Nanobody substitutions against a DUF1659 domain-containing protein

A helical leucine lay at the center of the modelled binding site on the target, a DUF1659 domain-containing protein from Eubacteriales. Other hydrophobic side chains surrounded it, with an aspartate and a polar loop to one side. All structures and binding outcomes here were predicted by computer from the modelled interface, and none was measured.

Target sequence: MPVTRVATGSALRLVLQTGVDEQGNPITRNKTLSNVKTSASDEDVYAVAALLAGLQDYGVNNILRIDSGALQNS

Starting nanobody: QVQLVESGGGSVQAGGSLRLSCVASGDTSGIRVMGWFRQAPGKEREGVAALTMKTGFTYYADSVKGRFTVSLDNAKNTVYLQMNSLKPEDTALYYCAALAYRRTSDGSLEPRIYWGQGTQVTVSA

This is the structural model for those sequences.
Amino acid sequence: MPVTRVATGSALRLVLQTGVDEQGNPITRNKTLSNVKTSASDEDVYAVAALLAGLQDYGVNNILRIDSGALQNS
Amino acid sequence: QVQLVESGGGSVQAGGSLRLSCVASGDTSGIRVMGWFRQAPGKEREGVAALTMKTGFTYYADSVKGRFTVSLDNAKNTVYLQMNSLKPEDTALYYCAALAYRRTSDGSLEPRIYWGQGTQVTVSA
Repeated sequence: MPVTRVATGSALRLVLQTGVDEQGNPITRNKTLSNVKTSASDEDVYAVAALLAGLQDYGVNNILRIDSGALQNS
Repeated sequence: QVQLVESGGGSVQAGGSLRLSCVASGDTSGIRVMGWFRQAPGKEREGVAALTMKTGFTYYADSVKGRFTVSLDNAKNTVYLQMNSLKPEDTALYYCAALAYRRTSDGSLEPRIYWGQGTQVTVSA
């Protein structure tokens, strides 16, 4: 039997720029929003993230989607 | 431009319910997401719930999941937040927000976020 993947979760992560170091590189902090539906499209997740980023005092460097899955033999 | 007007705030006892409304007017065709935010005294403003206009995808903060429901009436350009099983920690100024894309003069799309003025929700023990 082939190995299958069962989706177990999705999360949305905002990578926020909180400052700049002595070399001019960005210093970042993550804000992770859990409980994103695994079936949600990337377009919907991005749109929600874009709205939520409007709350941050910091600039948003990246908006990431993190998906988790379990591997199993069926 | 987009204008957002909230209503439905008030005072309730713990365990009670309130329904907030947010009516969008103006150039609403570009709105991609509408959502609800709240800010309690001494705390940072936080996202509570959001709904995508085209697909109806919903997102809820962990603190309200299972108690709050966001919904849309397309015919009235109105987004609702049904708040059930309210707790004193839900006390806050609640804001409606909308994300819209605007085409700039050079043809690119830029995101804009529009905010309402807020409606107060107070939950007593």

Numbering ran sequentially along each chain, without an antibody scheme. The central leucine, target Leu51, initially met binder Val33, Phe37, Leu99 and Ile113, while the nanobody's framework covered target Leu55. In CDR2, Thr55 hydrogen-bonded to target Asp44, and Phe57 and Tyr59 lay against target Val48. Each trial was compared with the baseline, the best design up to that point.

In trial 1, Ala97Tyr in CDR3 was predicted to diminish binding sharply. The alanine had only grazed target Leu51, and the variant could not be placed reliably on the target. The much larger ring may have lacked room among its neighbors.

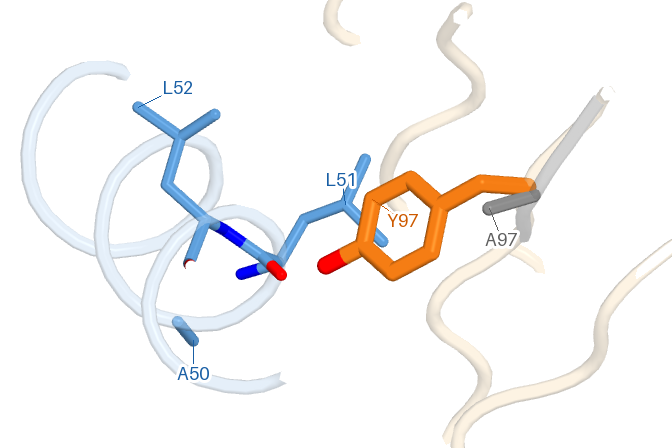
Ala97Tyr is overlaid on the baseline pose near target Ala50, Leu51 and Leu52, with the old side chain gray, the new one orange and target residues blue. Only one of the repeated predictions is pictured each time, with dashes for its possible hydrogen bonds; the text counts only contacts that most of the models share.

Trial 2 paired Phe57Tyr in CDR2 with Ala97Tyr, and predicted binding was again greatly diminished. Binder Phe57 had rested against target Ala40, Asp44 and Val48, but the new contacts were uncertain. Since Ala97Tyr alone had fared similarly, this said little about position 57.

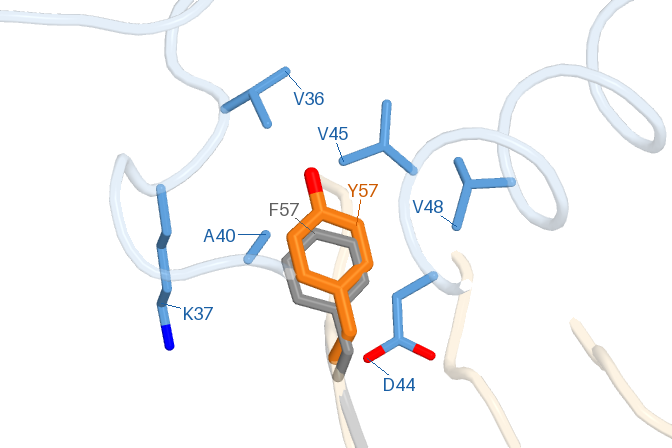
Phe57Tyr is overlaid on the baseline pose beside target Lys37, Ala40, Asp44 and Val48.

Phe57Val, in trial 3, was predicted to diminish binding. No dependable complex emerged, but a short, branched valine probably could not span the surface from target Ala40 to Val48 as the ring had.

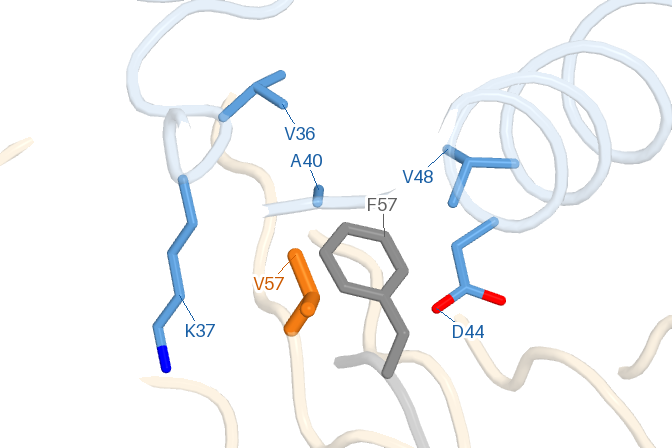
Phe57Val is shown with target Ala40, Asp44 and Val48.

Trial 4 combined Ala98Phe and Leu99Ile in CDR3, which diminished predicted binding. Binder Ala98 had been in glancing contact with target Leu51, while Leu99 sat against it. Added bulk or altered branching could have disturbed that fit, but the variant's position was unresolved and neither substitution was tested alone.

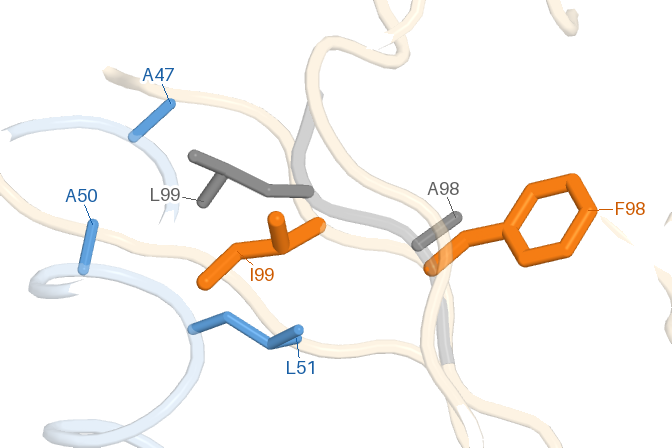
Ala98Phe and Leu99Ile appear beside target Ala47, Ala50 and Leu51.

With Phe57Met in trial 5, binding was predicted to diminish. The model gave no trustworthy arrangement to inspect. Methionine and valine are both hydrophobic, so their results suggested that the surface around target Ala40 and Val48 preferred a broad, rigid ring.

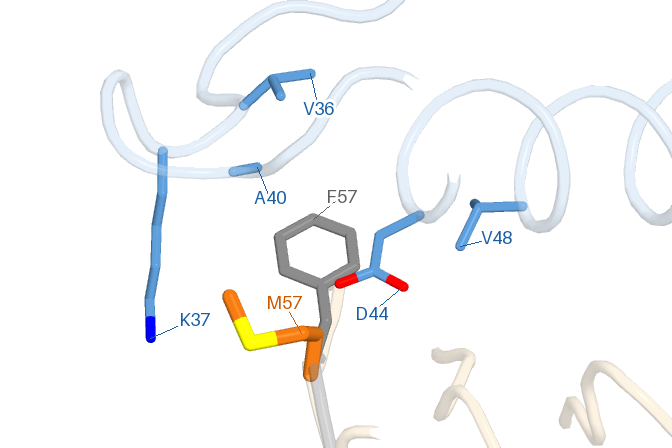
Phe57Met is superimposed on the baseline pose near target Ala40, Asp44 and Val48.

Trial 6 tested Thr55Gln in CDR2, and this was predicted to diminish binding. Threonine had both touched and hydrogen-bonded to target Asp44. Glutamine can also donate a hydrogen bond, but may have been too long and flexible here; its contacts could not be established.

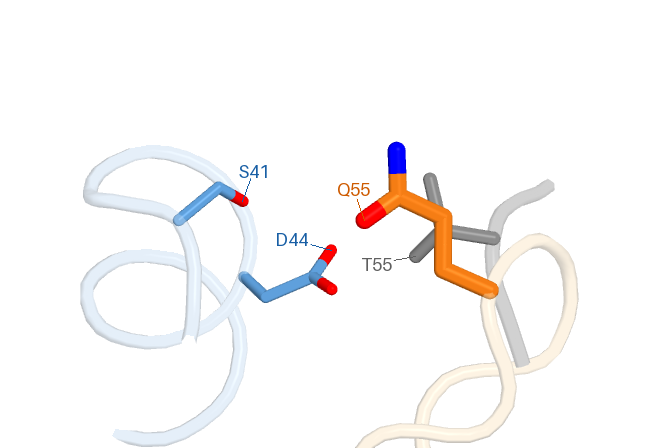
Thr55Gln is shown next to target Ser41 and Asp44.

In trial 7, Val33Ala in CDR1 together with Ala97Tyr was predicted to boost binding. Binder Val33 had pressed against target Ala47 and Leu51, which alanine only brushed, while Tyr97 now covered target Leu51 and Leu55. Because the same tyrosine had fared badly with valine present, trimming position 33 plausibly made room for it.

Elsewhere, binder Arg45 gained a hydrogen bond to the backbone of target Leu55, binder Thr52 gained one to target Asp44, and binder Tyr59 reached target Leu52. Binder Phe37 lost contact with target Leu51 and Leu52, as did binder Ala50 with target Val48. Both substitutions entered the baseline.

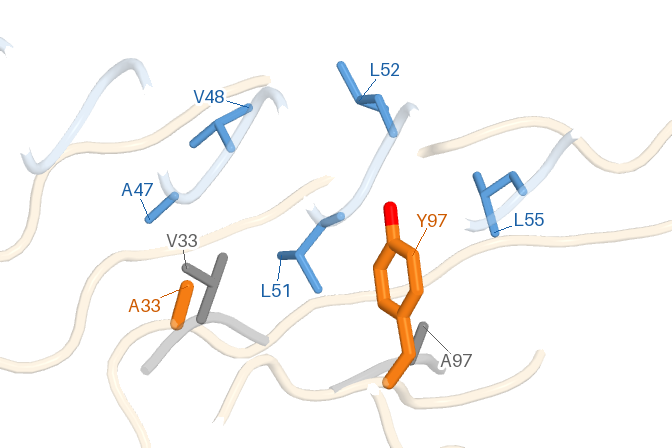
Val33Ala and Ala97Tyr are shown with target Ala47, Leu51 and Leu55.

Trial 8 introduced Thr55Val and Tyr59Arg in CDR2, a pair predicted to diminish binding severely. Valine lacked the hydroxyl that had bonded to target Asp44, and arginine put a charge where tyrosine had met target Leu33, Val48 and Leu52. Either could have been responsible, and no reliable structure distinguished them.

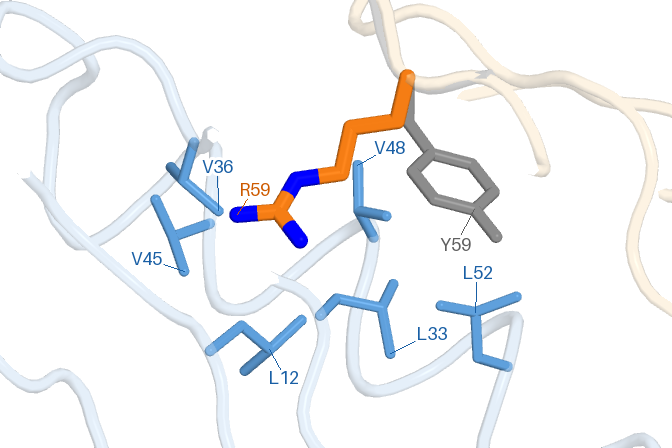
Tyr59Arg is overlaid on the baseline pose among target Leu33, Val36, Val48 and Leu52.

Thr55Ala with Tyr97Ile, in trial 9, also greatly diminished predicted binding. The pair removed both a hydrogen bond donor for target Asp44 and the ring over target Leu51 and Leu55. The resulting complex was too uncertain to show which loss mattered more.

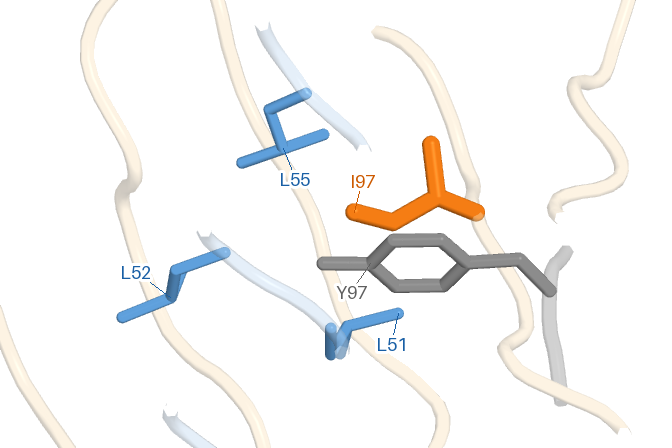
Tyr97Ile appears with target Leu51, Leu52 and Leu55.

In trial 10, Arg32Tyr in CDR1 and Tyr97Leu were predicted to diminish binding. Binder Arg32 had lacked a stable partner, whereas Tyr32 hydrogen-bonded to target Asp44 and touched Ala47. Binder Leu97 kept contact with target Leu55 but lost Leu51, and binder Thr52 lost its bond to target Asp44. These losses apparently outweighed the gains, which included a salt bridge from binder Glu44 to target Arg29 and renewed packing by binder Phe37 and Ala50.

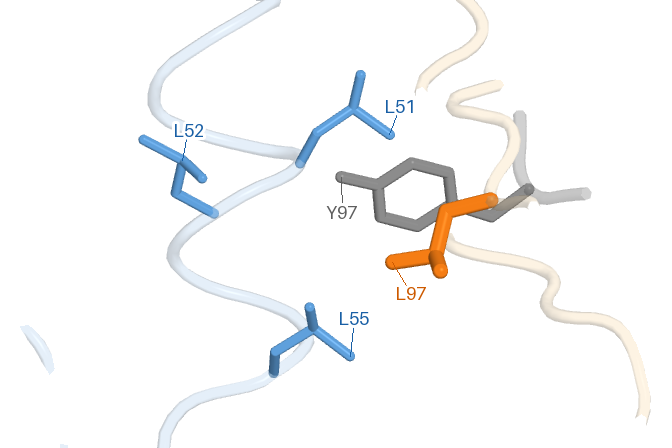
Tyr97Leu is shown against target Leu51, Leu52 and Leu55.

Trial 11 joined Thr55Ile to Tyr97Phe, and binding was predicted to diminish steeply. No credible placement was found. Phenylalanine preserved a ring for the target leucines, while isoleucine could not hydrogen-bond to target Asp44, making position 55 the likelier, though unproven, cause.

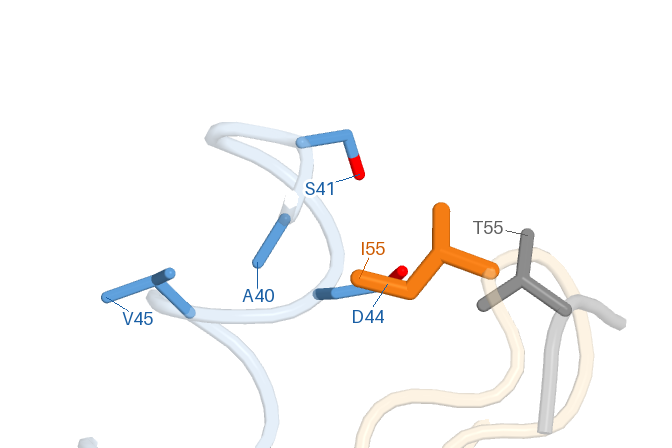
Thr55Ile is superimposed on the baseline pose near target Ala40, Ser41 and Asp44.

Arg32Glu, in trial 12, left predicted binding essentially unchanged. Neither side chain engaged the target consistently, which probably explained why reversing the charge mattered so little. The baseline kept arginine.

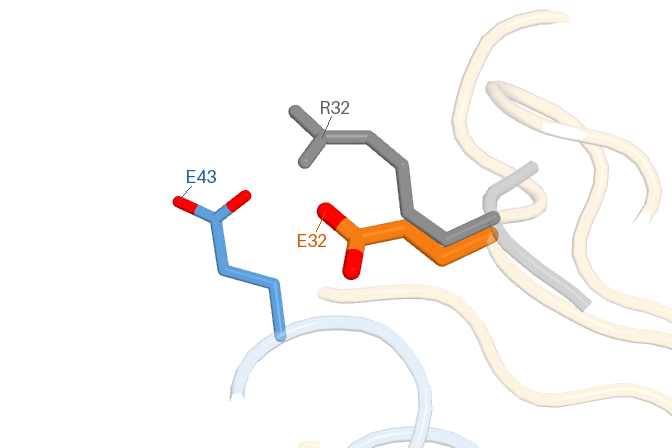
Arg32Glu is shown with target Glu43.

In trial 13, the reversion Tyr97Ala was predicted to diminish binding strongly. It removed the ring from target Leu51 and Leu55, and the nanobody no longer had a well-defined position. With only Val33Ala left, this variant indicated that the gain in trial 7 needed both substitutions, perhaps because two alanines left a hollow.

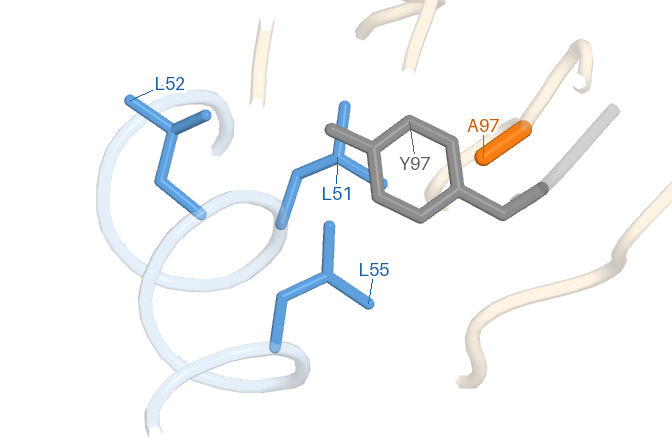
Tyr97Ala appears beside target Leu51, Leu52 and Leu55.

Trial 14 brought Tyr59Trp and Tyr97His, which together boosted predicted binding. Binder Trp59 retained contact with target Val48 and Leu52, exchanged Leu33 for Asn35, and hydrogen-bonded to the backbone of target Ser34. Its indole, a broad hydrophobic ring system with an NH donor, seemed suited to this border between helix and loop. Binder His97 still covered target Leu51 and Leu55.

Hydrogen bonds also formed from the binder's Tyr60 backbone to target Asn35 and from binder Asp62 to target Ser34, and binder Ala50 regained target Val48. Both substitutions were carried forward, although this trial could not divide the credit.

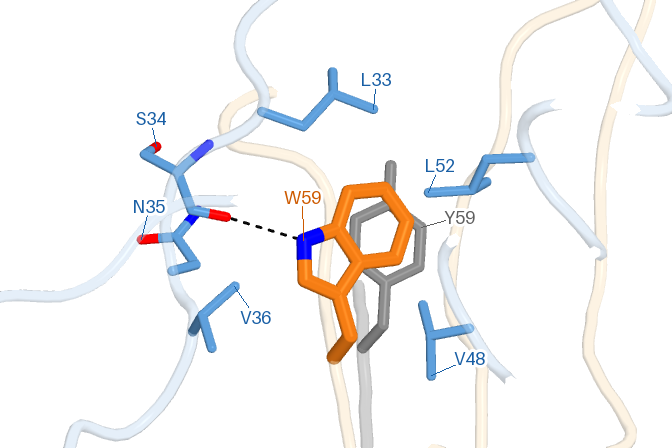
Tyr59Trp is shown with target Ser34, Asn35, Val48 and Leu52.

Phe57Tyr with the reversion Trp59Tyr, in trial 15, made little difference to predicted binding. Binder Tyr57 kept the phenylalanine's contacts, reached target Lys37 and hydrogen-bonded to its backbone. Meanwhile, position 59 lost its bond to target Ser34, and binder Lys65 lost one to target Asn35. Gain and loss may have cancelled, and the baseline stood.

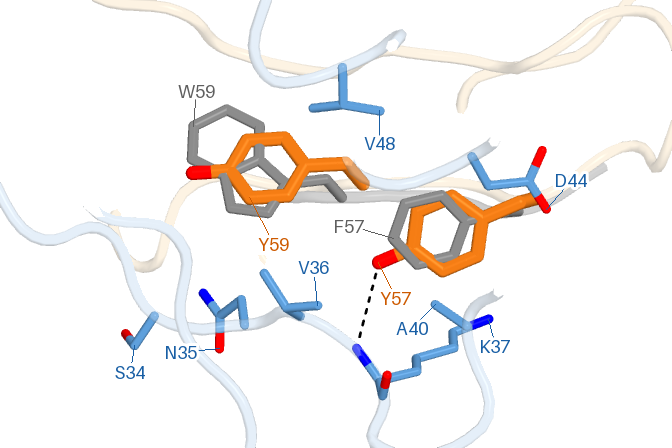
Phe57Tyr and Trp59Tyr appear with target Ser34, Asn35, Lys37 and Val48.

In trial 16, Phe57Tyr alone was predicted to boost binding. The ring stayed against target Ala40, Asp44 and Val48, and again added contact with target Lys37 and a hydrogen bond to its backbone. The new hydroxyl was the likely source of the gain, and comparison with trial 15 supported tryptophan over tyrosine at position 59. The substitution was kept.

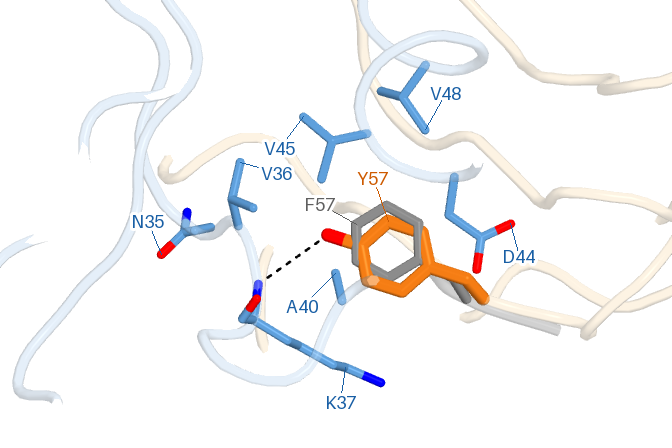
Phe57Tyr is shown with target Lys37, Ala40, Asp44 and Val48.

The best design overall carried Val33Ala, Phe57Tyr, Tyr59Trp and Ala97His. Its interface was modelled with confidence, and its predicted binding was far better than that of the starting nanobody.

Final sequence: QVQLVESGGGSVQAGGSLRLSCVASGDTSGIRAMGWFRQAPGKEREGVAALTMKTGYTWYADSVKGRFTVSLDNAKNTVYLQMNSLKPEDTALYYCHALAYRRTSDGSLEPRIYWGQGTQVTVSA

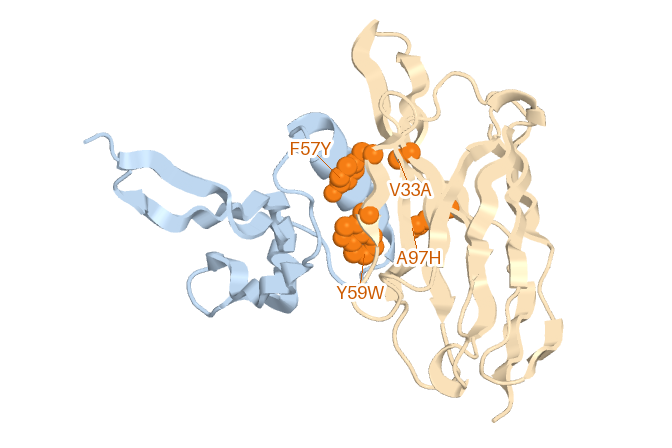
The whole final complex is shown with the target pale blue, the binder pale orange and the substituted side chains as orange spheres.

The predictions favored a binder that covered target Leu51 and Leu55 and made hydrogen bonds around that hydrophobic patch. Over the leucines, this meant histidine or tyrosine at binder position 97 paired with a small residue at 33, supported by Phe37, Arg45, Leu99, Ile113 and Trp115. Beside target Val48, it meant aromatic donors, Tyr57 and Trp59, able to reach the target's loop backbone. Near target Asp44, it meant keeping the short hydroxyl side chain of binder Thr55: every variant lacking it fared worse, although only glutamine was tested alone. Binder position 32 tolerated a charge reversal. The predictions argued against nonaromatic residues at 57, tyrosine at 97 alongside Val33, and alanine at both 33 and 97. Less certainly, because they came with other substitutions, aliphatic replacements for the ring at 97, arginine at 59 and changes at 98 and 99 were also disfavored.